Scientist: The surface our minibinder covers, on the chromodomain of human chromodomain-helicase-DNA-binding protein 1, spans a partly acidic helix, neighbouring strands and a histidine-bearing loop.

The target sequence is ETIERFMDCRIGRKGATGATTTIYAVEADGDPNAGFEKNKEPGEIQYLIKWKGWSHIHNTWETEETLKQQNVRGMKKLDNYKKKDQETKRWLK

The starting binder is SEEERRRARARAMLEDIFRILRALVLSEDFDVNEALRFLRDAYNTLKDRKVRGVIPTLRGIFGGFQ

Colleague: All structures and binding effects here are computed, not measured. The binder's first two helices make most of the contacts, reaching from Tyr24 and Glu27 on the target's helix, past its loop residue His56, to its strand residues Met7 and Asp8.

Scientist: What does A42L/G53E do? Binder Ala42 grazes target Ile23 and Ile57, while Gly53, in the binder's third helix, has no lasting contact.

Colleague: Computed binding goes down, so the starting design remains the current lead. Leu42 still only brushes the same pair and Glu53 finds no partner, so the added bulk seems to buy little packing.

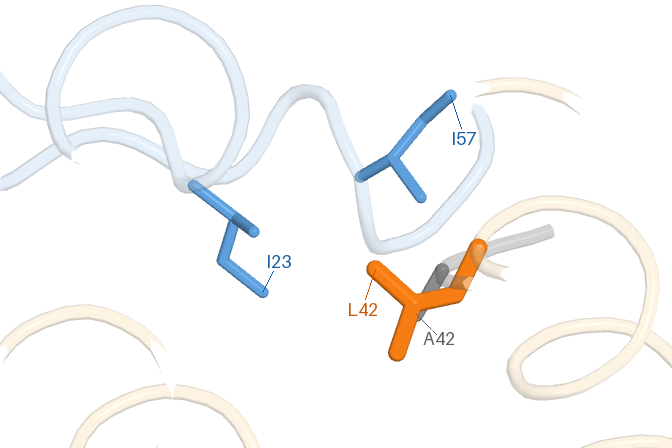
A42L beside target Ile23 and Ile57, with the old side chain gray, the new one orange and target residues blue. The close-ups each come from a single predicted structure, whose polar contacts are dashed; a bond that most other predictions lack is treated as absent in the text.

Scientist: And M13A/A23V/R49W? In the binder's first helix, Met13 rests against target Glu27 and Ala23 against target Met7. In its third, Arg49 forms a salt bridge with that glutamate.

Colleague: Predicted binding is improved, and this mutant becomes the current lead. Ala13 and Trp49 both touch target Glu27, and binder Ile17 gains target Ile23. Val23 may suit the greasy target Met7 better than alanine, but no edit can take sole credit.

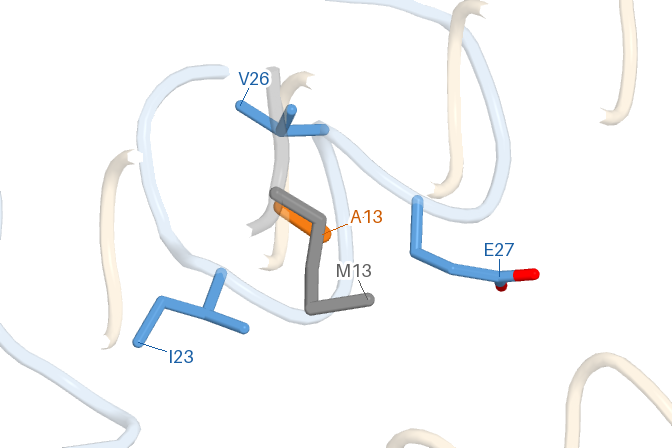
M13A near target Ile23, Val26 and Glu27.

Scientist: A13M/V23A/G53E/G63K reverts the residues facing target Glu27 and Met7, and charges two third-helix glycines that have no steady partners. What happens?

Colleague: The modelled interaction gets much weaker. The binder shifts, Met13 meets target Val26 and Glu27, and binder Ile17 and Ile20 lose target Ile23 and Asn59, respectively. Poorer seating of the first helix may contribute.

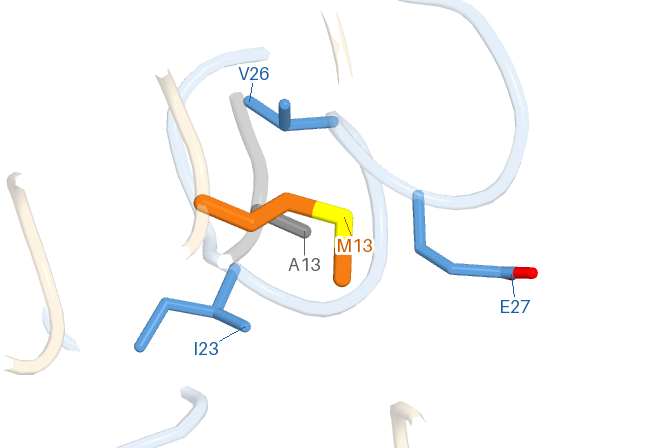
A13M with target Ile23, Val26 and Glu27.

Scientist: How about I20T/V23H/W49P/V54I? Binder Ile20 touches target His56 and Asn59, Val23 touches target Met7, and Trp49 target Glu27. Binder Val54 has no stable contact.

Colleague: It is disfavored by the calculation. In a shifted pose, binder His23 hydrogen-bonds to the backbone of target Met7, but Thr20 keeps only target His56 and Pro49 loses contact. Lost nonpolar packing is a plausible cost, and proline may also disturb the third helix.

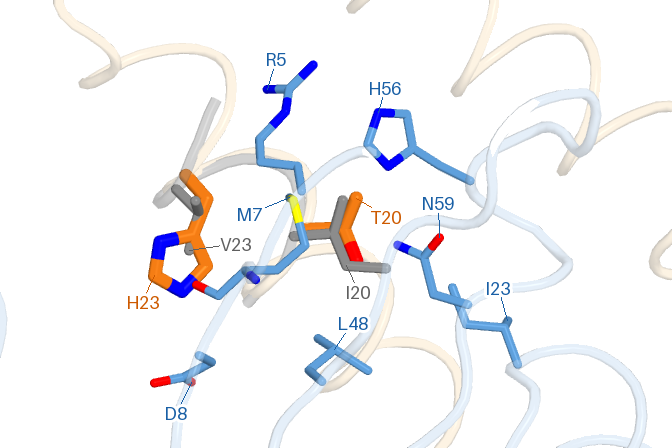
I20T/V23H among target Met7, Asp8, His56 and Asn59.

Scientist: What about T45F/W49K? Thr45, in the binder's second helix, leans on target Tyr24, and Trp49 on target Glu27.

Colleague: Computed binding goes up, making this the current lead. The binder repositions, with Phe45 against target Ile23, Tyr24, Glu27 and Ile57, and Lys49 salt-bridged to that glutamate. The ring probably covers a largely hydrophobic patch that threonine cannot span, though the charge pair may help too.

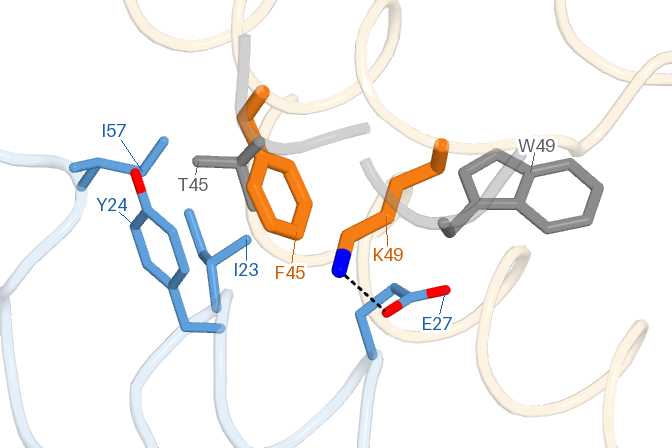
T45F/W49K with target Ile23, Tyr24, Glu27 and Ile57.

Scientist: V23A/A35P/F45T/K49R changes that ring, that lysine and the valine on target Met7, plus binder Ala35, which has no regular partner. How does it fare?

Colleague: Predicted binding is reduced. Arg49 preserves the salt bridge, but Thr45 reaches only target Tyr24. That fits a useful role for the ring, although proline within the second helix could also be responsible.

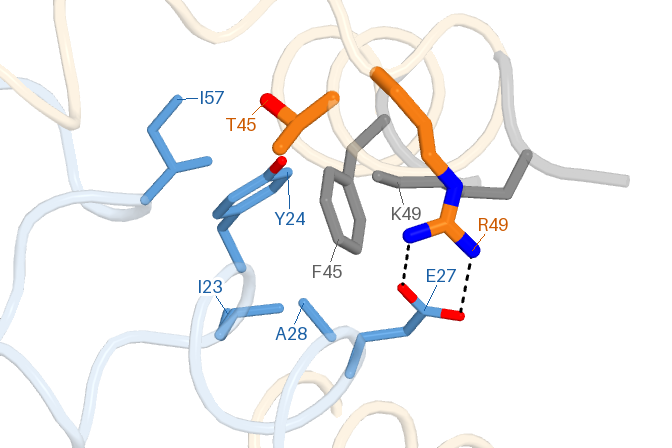
F45T/K49R near target Ile23, Tyr24, Glu27 and Ile57.

Scientist: Consider R19M/F38D/A42I/K49R. Binder Arg19 pairs with target Asp8 and touches target Trp61. Binder Phe38 lies on target His56, Ala42 skims target Ile57, and Lys49 pairs with target Glu27.

Colleague: Computed binding drops sharply, and the binder cannot be placed reliably. Removing a salt bridge while swapping an aromatic ring for a carboxylate near an acidic surface could explain it.

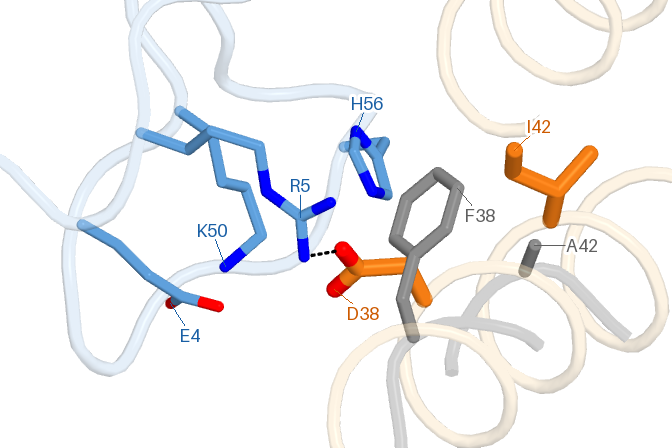
F38D/A42I near target Glu4, Arg5 and His56, with the old binder laid onto the new pose.

Scientist: And V23A/K50E? Binder Val23 sits on target Met7, while binder Lys50 makes no persistent contact.

Colleague: Predicted binding is essentially unchanged, so the current lead stays. Ala23 only grazes target Arg5 and Met7, and binder Arg19 loses its salt bridge. Binder Ser27 and Asp29 gain polar contacts with target Arg5, perhaps compensating.

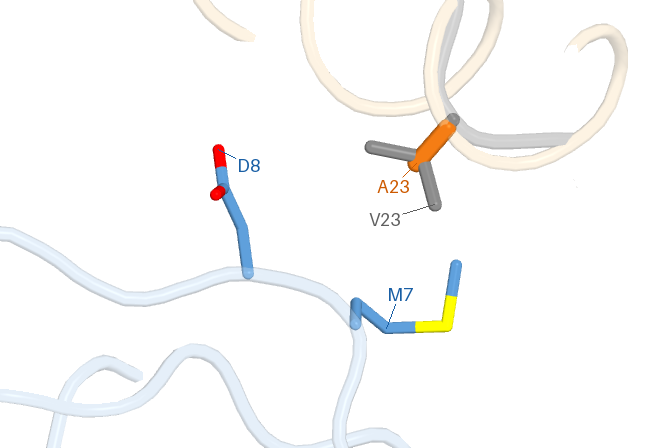
V23A beside target Met7 and Asp8.

Scientist: V23A/P56A trims the same valine and replaces a third-helix proline with no steady hold on the target. What follows?

Colleague: This pair is predicted to weaken binding. Ala23 scarcely reaches target Met7, and Ala56 gains no partner. Thinner packing may matter, but V23A is tolerated alongside K50E, so the contacts leave the cause unsettled.

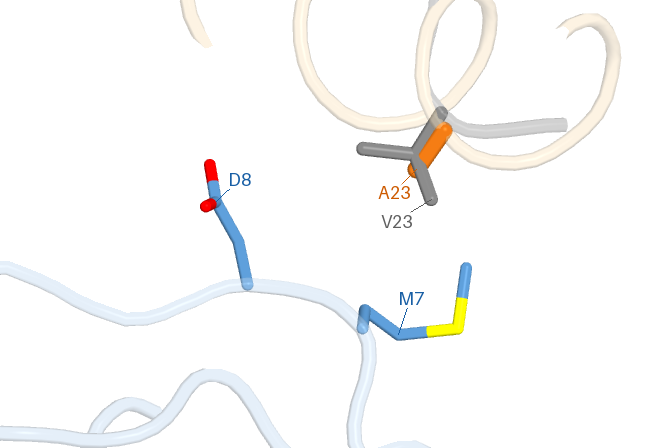
V23A with target Met7 and Asp8.

Scientist: What of R9I/E34Y/F38S? Binder Arg9 hydrogen-bonds to the backbone of target Glu27 and Ala28. Binder Glu34 sits near the like-charged target Glu4 but bonds with target Arg5 and His56, and Phe38 touches that histidine.

Colleague: The modelled interaction gets far weaker, with no dependable binding geometry. Isoleucine cannot replace arginine's side-chain hydrogen bonds, and serine offers little packing surface, so several anchors may fail together.

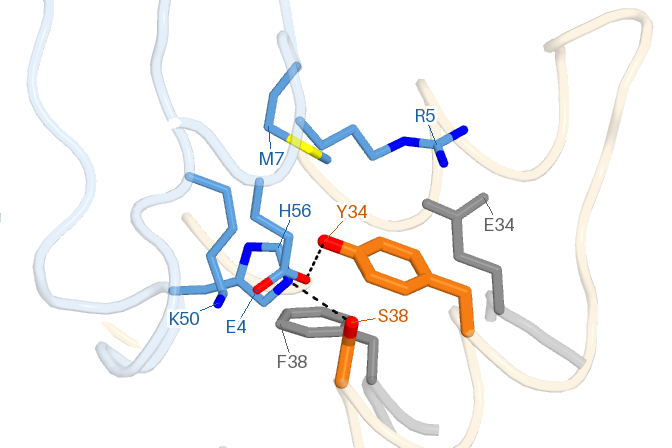
E34Y/F38S near target Glu4, Arg5 and His56, with the old binder superimposed on the new pose.

Scientist: How does A13M/E28G/G53S/G63K do? Binder Ala13 touches target Glu27, binder loop residue Glu28 brushes target Lys84, and neither glycine has a lasting partner.

Colleague: Computed binding goes down. The pose moves, Met13 meets target Ile23 and Val26, and the other new residues hold no contact. Binder Arg9 loses part of its grip, including the backbone of target Ala28, which may outweigh new bonds from binder Arg6 to target Glu27.

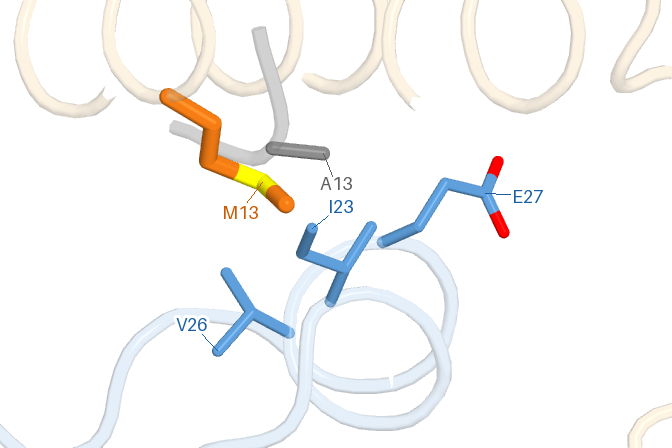
A13M alongside target Ile23, Val26 and Glu27.

Scientist: And R9F/A12M/E34W? Binder Arg9 and Glu34 make the polar contacts we described, and Ala12 lightly touches target Val26 and Asp31.

Colleague: It is strongly disfavored by the calculation, and no trustworthy pose emerges. Again binder Arg9 and Glu34 disappear together, suggesting that bulk cannot replace their charged contacts, without showing which matters more.

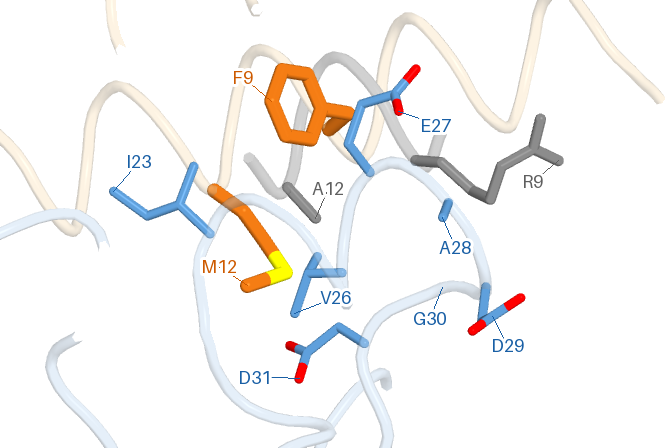
R9F/A12M by target Ile23 and the stretch from Val26 to Asp31.

Scientist: Take I20H/V23R/L24S/K49R. Binder Ile20, Val23 and Leu24 together cover target Met7, His56 and Asn59, while Lys49 pairs with target Glu27.

Colleague: Predicted binding is greatly reduced, leaving the binder's placement uncertain. Making this hydrophobic face polar probably spoils its fit against the methionine and the histidine ring.

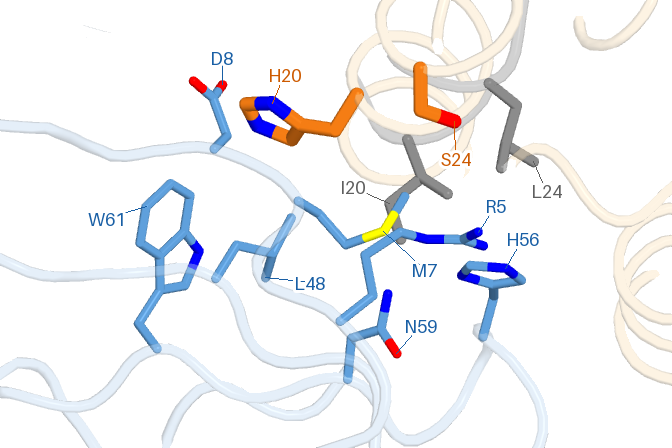
I20H/L24S among target Met7, His56 and Asn59.

Scientist: What does A13M/K49E/G53E/R59I do? Binder Ala13 and Lys49 both contact target Glu27, while Gly53 and Arg59, in its third helix, have no stable partners.

Colleague: The modelled interaction gets much stronger, and this mutant becomes the current lead. Met13 spans target Ile23 and Glu27, while binder Ala12, Arg19 and Phe38 gain packing against target Asp31, Asp8 and Ile57, respectively. Binder Glu49, Glu53 and Ile59 make no steady contact, so they may act through the binder's own fold. A13M and G53E also appear in disfavored mutants, and the contacts do not fully explain the gain.

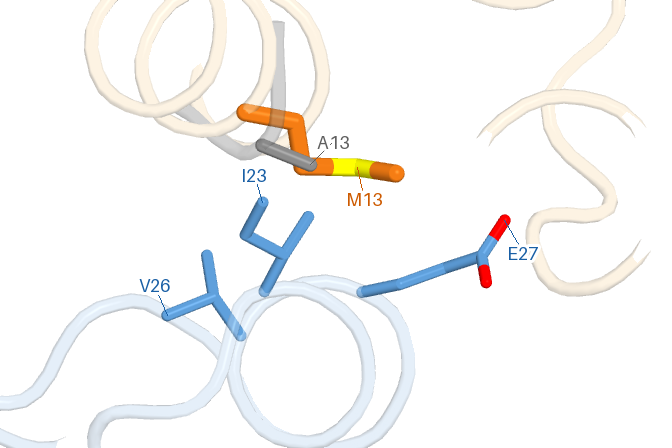
A13M next to target Ile23, Val26 and Glu27.

Scientist: Which design is best overall?

Colleague: That one, with predicted binding far stronger than at the start. It carries A23V/T45F/R49E/G53E/R59I, with Met13 restored.

Its sequence is SEEERRRARARAMLEDIFRILRVLVLSEDFDVNEALRFLRDAYNFLKDEKVREVIPTLIGIFGGFQ

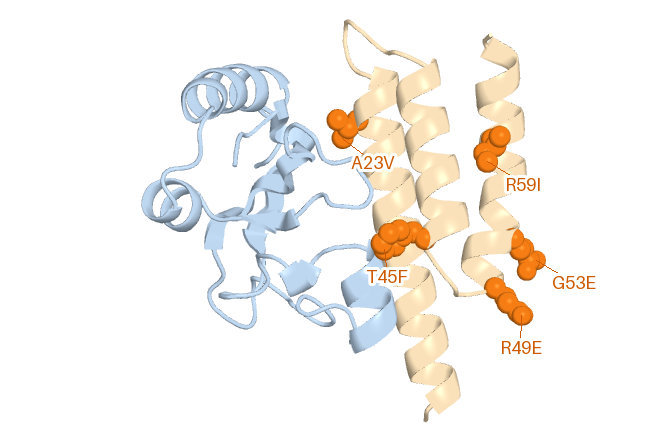
The whole final complex, with the target pale blue, the binder pale orange and side chains that differ from the start as orange spheres.

Scientist: So what does this target want from a binder?

Colleague: The predictions favor a hydrophobic centre: binder Ile20, Val23 and Leu24 over target Met7 and His56, an aromatic Phe38 against target His56 and Ile57, and Phe45 against target Tyr24 and Ile57. Around it they favor charged anchors, with binder Arg9 on the backbone of target Glu27 and Ala28, Arg19 on target Asp8, and Glu34 on target His56.

Binder positions 13 and 23 depend on context, and position 49 need not form a salt bridge. Because the edits come in groups, these preferences are inferences, but the calculations disfavor making the centre polar, trading the charged anchors for bulky uncharged residues, and adding prolines to the helices.